User: The target is a DUF3343 domain-containing protein from Eubacteriales.

Target sequence: MEYIITFESTSQAVQTERLLTDKGFKVRVMPLPSQINVGCGGCFRLEEQDLEGALRVLSDHQIGGIQVFQKTIVNKRTNYRLYPVNTQEEIEKDEE

Starting nanobody: QVQLVESGGGLVQPGGSLRLSCAASGFTLSTYAVNWYRQVPGQGLEWVTSISTKGYTNYADSVKGRFTVSRDNPKSTVSLQMNSLKPEDTGVYYCMAINYFNLGDKHWGQGTQVTVSS

In silico complex, binder last:
Amino acid sequence: MEYIITFESTSQAVQTERLLTDKGFKVRVMPLPSQINVGCGGCFRLEEQDLEGALRVLSDHQIGGIQVFQKTIVNKRTNYRLYPVNTQEEIEKDEE
Amino acid sequence: QVQLVESGGGLVQPGGSLRLSCAASGFTLSTYAVNWYRQVPGQGLEWVTSISTKGYTNYADSVKGRFTVSRDNPKSTVSLQMNSLKPEDTGVYYCMAINYFNLGDKHWGQGTQVTVSS
Repeated sequence: MEYIITFESTSQAVQTERLLTDKGFKVRVMPLPSQINVGCGGCFRLEEQDLEGALRVLSDHQIGGIQVFQKTIVNKRTNYRLYPVNTQEEIEKDEE
Repeated sequence: QVQLVESGGGLVQPGGSLRLSCAASGFTLSTYAVNWYRQVPGQGLEWVTSISTKGYTNYADSVKGRFTVSRDNPKSTVSLQMNSLKPEDTGVYYCMAINYFNLGDKHWGQGTQVTVSS
């Protein structure tokens, strides 16, 4: 099972590719699939086994503004479904 | 009360083994990825290993082949088997449970000391 991580900009995608490859992940920036018509910049393809590890690295480095899509086969057709994730800890602001 | 508690640390000779445990209470661990970090005195936290919600594992290069992480979701525990221990493995080991699919859902344990010394 495969996943696509999208970024807000090409610059962010390139910087994230470098970070993940430095941590041992096999990722490469690639063009967005035509079925994903939102966002800009590049994306990564990830296998299921690497998804949560990559999300850990993104979270540790406070990389936000990403979307994750799950690549699925439905009735012998490729489909991309938004896979809701949160890579940032929500900060409760309790201002006095 | 929500808690995540490490156990199984101790003193061991080089080449020895320890098995750490990370137990959740007050919440169900099955929807959480679990990460192990360690802190060597005078240094920041170093990532050691991770196990995903589906059981996929990843290891830092320094422990690959010597450490094995596993999970037992019915018991709400994660275990870290540490073999062929070296003095450089000495530190406080923390487990951290995170649900990447639910905002703000991160829990840290309080740590367990591992000392590898002759």

Reply: The structures and binding effects described here may be plausible, but they are computed rather than measured.

User: What does L103S do in the nanobody's CDR3?

Reply: It makes the nanobody far more likely to bind, by the model. The starting design has no reliable placement on the target, whereas this variant settles with S103 lightly touching the target's N86, Q88, E89 and E90. That loop is polar and acidic, so it probably suits a small hydroxyl side chain better than a greasy leucine. This becomes the best design so far.

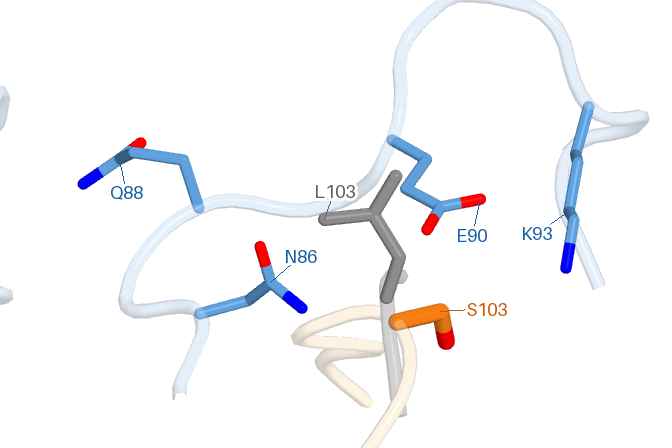
L103S beside target N86, Q88, E90 and K93, with the old side chain gray, the new one orange and target residues blue. Each close-up shows one of several predicted models, with close polar atoms joined by dashes; the text goes by what most predictions agree on, which may be fewer bonds.

User: Building on that, what about S52N+F101G+S103Y?

Reply: The model rates this variant far less likely to bind, and it is dropped. Beforehand, the binder's S52 in CDR2 rests against target E52, and its F101 in CDR3 lies against target L51, E52, Y83 and V85. Afterwards, no convincing pose remains. Glycine removes the ring at 101, while the other changes enlarge small residues, but their effects cannot be separated here.

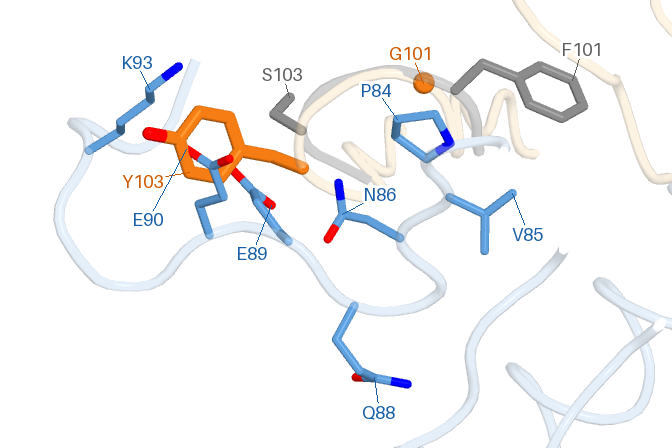
F101G and S103Y laid onto the earlier pose, near target P84, V85, N86, Q88, E89 and E90.

User: How does K106R in CDR3 fare?

Reply: It is about as likely to bind as the best design so far, according to the model. Arginine keeps the lysine's hydrogen bond to target S59 and adds one to the backbone of target T87, but the binder's N35 loses contact with target R56. The gain and loss may offset each other, and K106 stays.

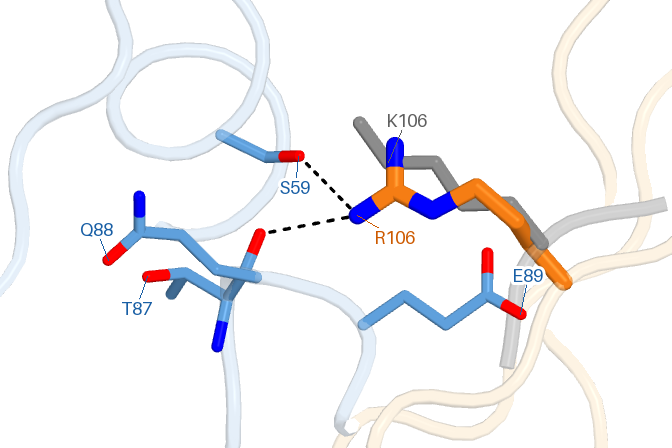
K106R with target S59, T87, Q88 and E89.

User: And D105E, next door?

Reply: By the model, binding becomes more likely. The binder's D105 holds its negative charge close to target E89, whereas E105 only grazes that residue. Glutamate is just as negative, but its extra methylene may let the carboxylate move aside and ease the repulsion. D105E joins L103S in the best design so far.

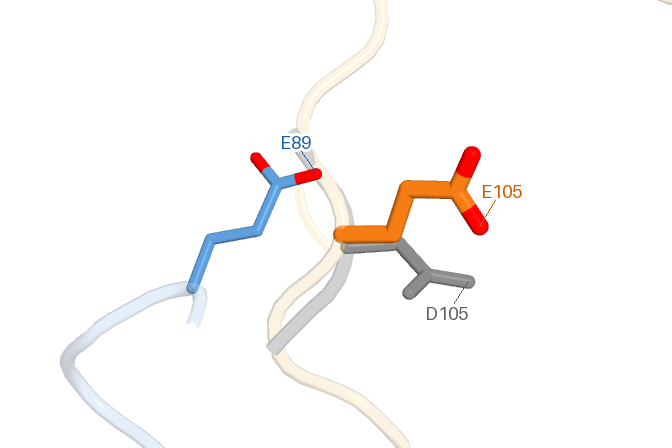
D105E beside target E89.

User: What happens with F101W?

Reply: This variant is predicted to be less likely to bind, so F101 stays. Tryptophan still meets target E52 and Y83 but gives up the phenylalanine's contacts with target L51 and V85. The larger ring apparently cannot sit the same way in this mostly hydrophobic patch, so extra surface does not translate into extra contact.

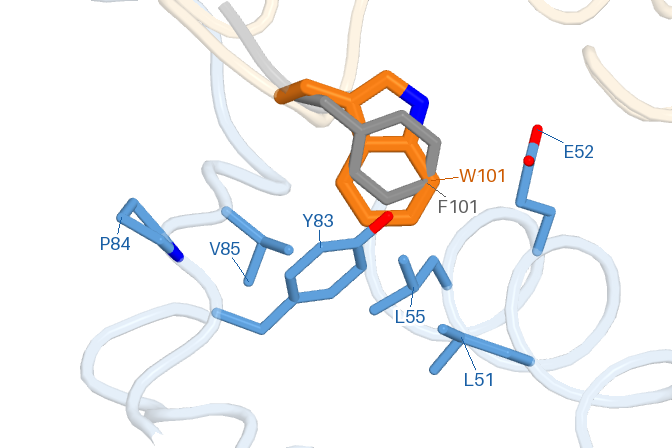
F101W among target L51, E52, L55, Y83, P84 and V85.

User: What about S52R in CDR2?

Reply: The model makes it far less likely to bind, and serine is retained. The binder's S52 sits directly against target E52, and with arginine the nanobody has no dependable pose. A positive charge might seem suited to this acidic stretch of helix, but there is probably too little room for such a long side chain.

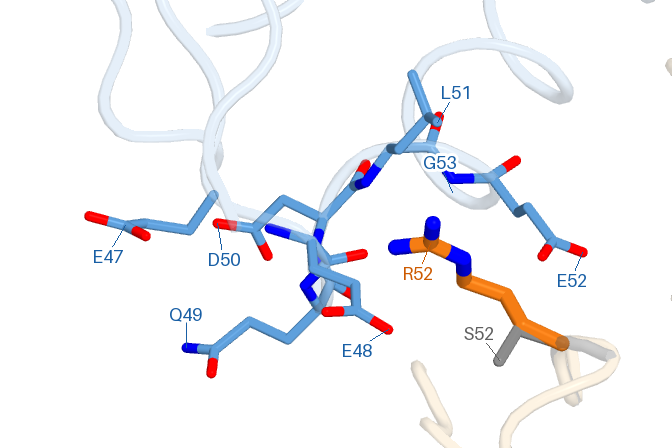
S52R laid onto the earlier pose, beside the target stretch from E47 to G53.

User: How does N35Q+S52R+Y100L compare?

Reply: Binding is far less likely in the prediction, and none of these changes is kept. In the best design so far, N35 of CDR1 leans on target R56. Y100 of CDR3 lies against target E52, L55 and R56, hydrogen-bonds to the backbone of R56, and pairs its own backbone with that of target N86. The variant has no clear placement. Since S52R alone is enough for that, it says little about the other changes.

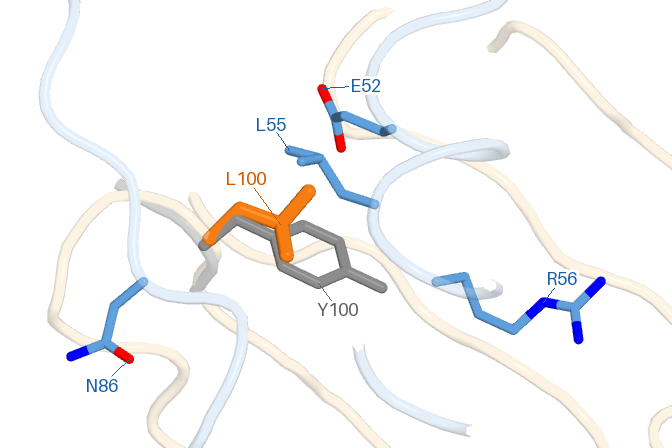
Y100L laid onto the earlier pose, with target E52, L55, R56 and N86.

User: What does Y100D do by itself?

Reply: It leaves the nanobody far less likely to bind, by the model, and is set aside. No reliable pose survives. Aspartate could in principle pair with target R56, but it lacks the tyrosine's broad ring and would bring a negative charge near target E52 and the hydrophobic L55. Lost packing and unsuitable charge may both contribute.

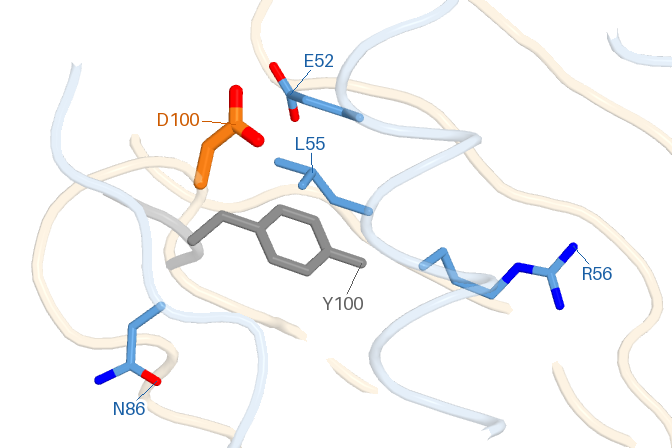
Y100D laid onto the earlier pose, with target E52, L55, R56 and N86.

User: And N35M in CDR1?

Reply: The model finds this variant far less likely to bind, so N35 remains. Asparagine contacts target R56, while methionine leaves the nanobody without a settled position. A longer, nonpolar side chain may fit poorly beside that charged arginine.

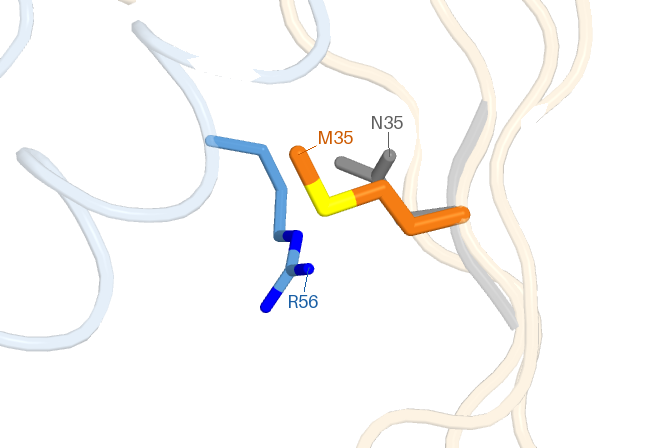
N35M laid onto the earlier pose, beside target R56.

User: What comes of S52D+Y56S+K106R?

Reply: The combination is predicted to be far less likely to bind and is not carried forward. Its pose is uncertain. S52D would put a negative charge against target E52, and Y56S removes the CDR2 ring that rests on target E48 and Q49. K106R makes little difference alone in an earlier background, so suspicion falls on the CDR2 changes, though neither is isolated.

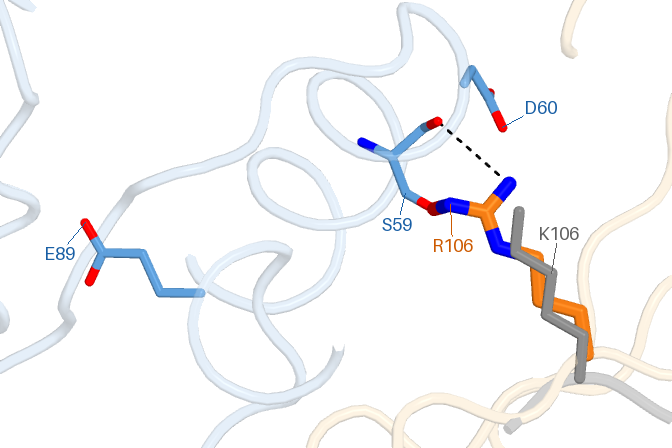
K106R with target S59, D60 and E89.

User: How about E105S?

Reply: With serine there, the nanobody is less likely to bind, by the model, and E105 stays. The glutamate's light touch on target E89 gives way to no consistent target contact. If avoiding repulsion were all that mattered, a neutral residue should do well, so the contacts do not fully explain the preference for glutamate.

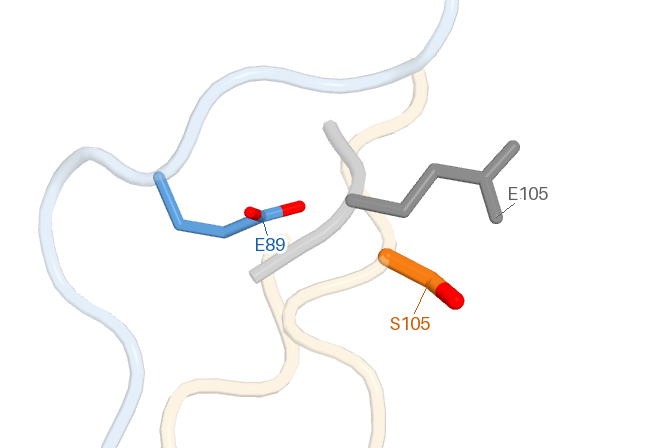
E105S beside target E89.

User: What is the effect of F101L?

Reply: Binding becomes far less likely according to the model, so phenylalanine is kept. Leucine holds on to target Y83 but loses L51, E52 and V85, and the binder's neighbouring Y100 no longer rests against target R56. Taken with F101W, this suggests that the patch needs the size and flat shape of a phenyl ring as well as hydrophobicity.

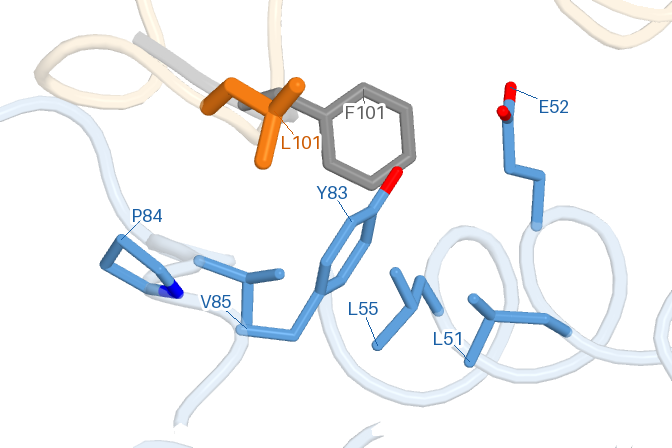
F101L among target L51, E52, L55, Y83, P84 and V85.

User: What does N35W give?

Reply: It gives a variant the model considers far less likely to bind, and it is discarded. Tryptophan can stack against arginine, yet replacing the asparagine beside target R56 leaves no trustworthy pose. Glutamine, methionine and tryptophan are all larger than asparagine, so limited space is a plausible common thread.

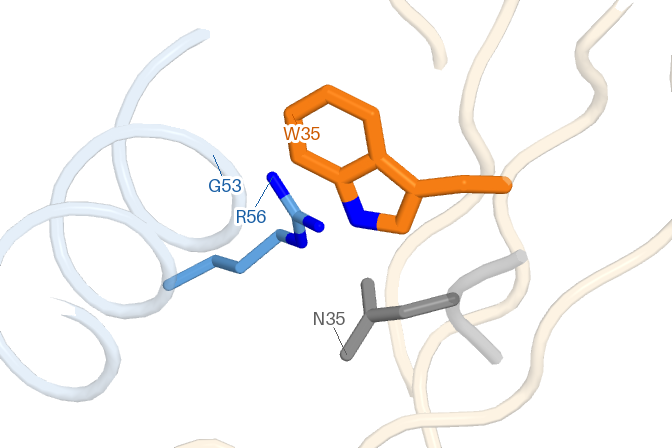
N35W with target G53 and R56.

User: How does K54R+Y100F+N102G turn out?

Reply: This variant is more likely to bind, by the model, and becomes the best design so far. In CDR2, K54 only brushes target E48 and E52, whereas R54 lies against E48 and forms a salt bridge with it.

In CDR3, F100 loses the tyrosine's hydrogen bond to the backbone of target R56. It still contacts target E52, L55 and R56, keeps the backbone bond with N86, and now reaches T87, so the hydroxyl seems dispensable. The binder's N102 hardly meets target N86, while G102 hydrogen-bonds to it through its backbone, perhaps helped by glycine's flexibility. The changes arrive together, so none can take the credit alone.

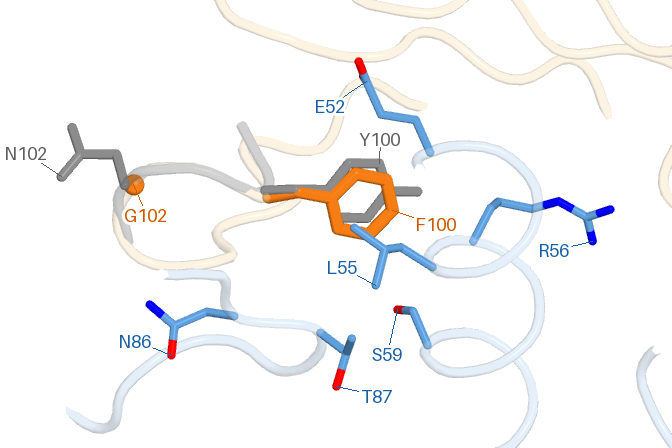
Y100F and N102G with target E52, L55, R56, S59, N86 and T87.

User: From there, what about A33P+S50P+G104N?

Reply: The model judges it far less likely to bind, and the changes are dropped. The original binder residues make only glancing contacts: A33 in CDR1 with target E52, S50 in CDR2 with target R56, and G104 in CDR3 with target N86, Q88 and E89. The variant cannot be placed with confidence. Prolines restrict the backbone and losing glycine removes flexibility, so the binding surface may be distorted, but the responsible change is unknown.

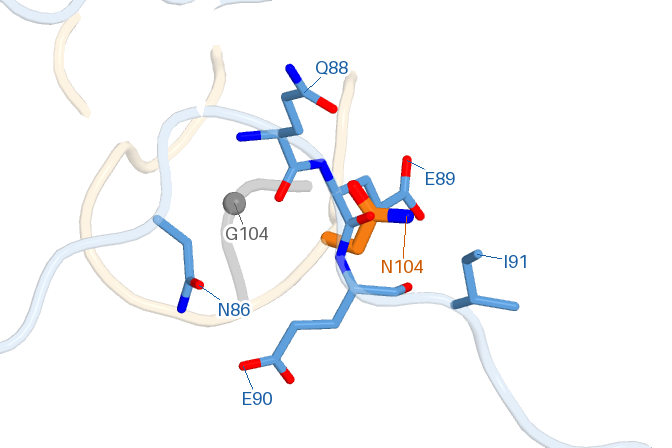
G104N laid onto the earlier pose, near target N86, Q88, E89, E90 and I91.

User: And I98V in CDR3?

Reply: By the model, it is about equally likely to bind, so I98 stays. The shorter valine loses faint contacts with target S59 and T87, while the binder's F100 gains contact with target S59 and loses it with E52. The methyl group removed seems to matter little.

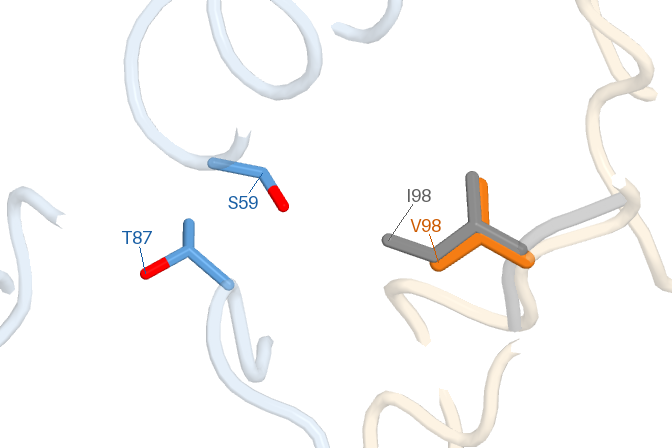
I98V with target S59 and T87.

User: Which design is best overall?

Reply: It is the one carrying K54R+Y100F+N102G+L103S+D105E. The model rates it far more likely to bind than the start, with moderate confidence in its interface.

Final sequence: QVQLVESGGGLVQPGGSLRLSCAASGFTLSTYAVNWYRQVPGQGLEWVTSISTRGYTNYADSVKGRFTVSRDNPKSTVSLQMNSLKPEDTGVYYCMAINFFGSGEKHWGQGTQVTVSS

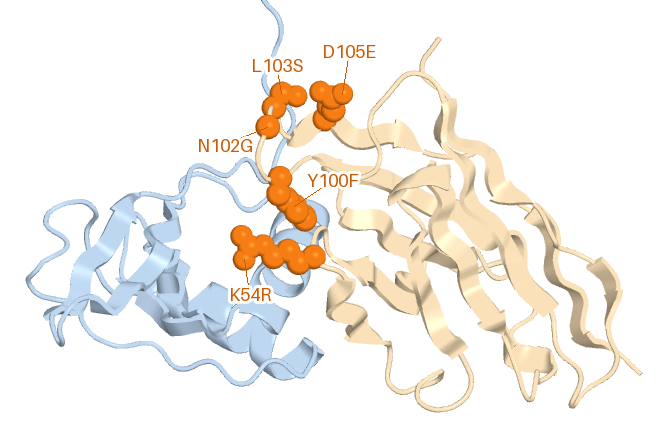
The whole final complex, with the target pale blue, the binder pale orange and side chains that differ from the start as orange spheres.

User: What does this target want from a binder?

Reply: The predictions favor aromatic rings in CDR3, with phenylalanine or tyrosine at 100 against target E52, L55 and R56, and phenylalanine at 101 against target L51, E52, Y83 and V85. Small residues then follow the target's polar loop, with the binder's G102 and S103 using their backbones to hydrogen-bond to target N86 and E90. Glutamate is preferred over aspartate or serine at binder position 105, and either lysine or arginine at 106 reaches target S59.

CDR2 covers the acidic helix, with S52 and T53 against target E52, R54 paired with target E48, and Y56 on target E48 and Q49. The binder's N35 and framework W47 meet target R56, and framework Y37 hydrogen-bonds to target D60, although no variant tests binder positions 37, 47 or 53.

The predictions argue against larger side chains at binder positions 35 and 52, aspartate at 100, leucine or tryptophan at 101, and leucine at 103. Prolines at 33 and 50 and asparagine at 104 are suspect only as a group. Positive charge appears to suit the acidic helix only where there is room, as at binder position 54, while 52 is best left small.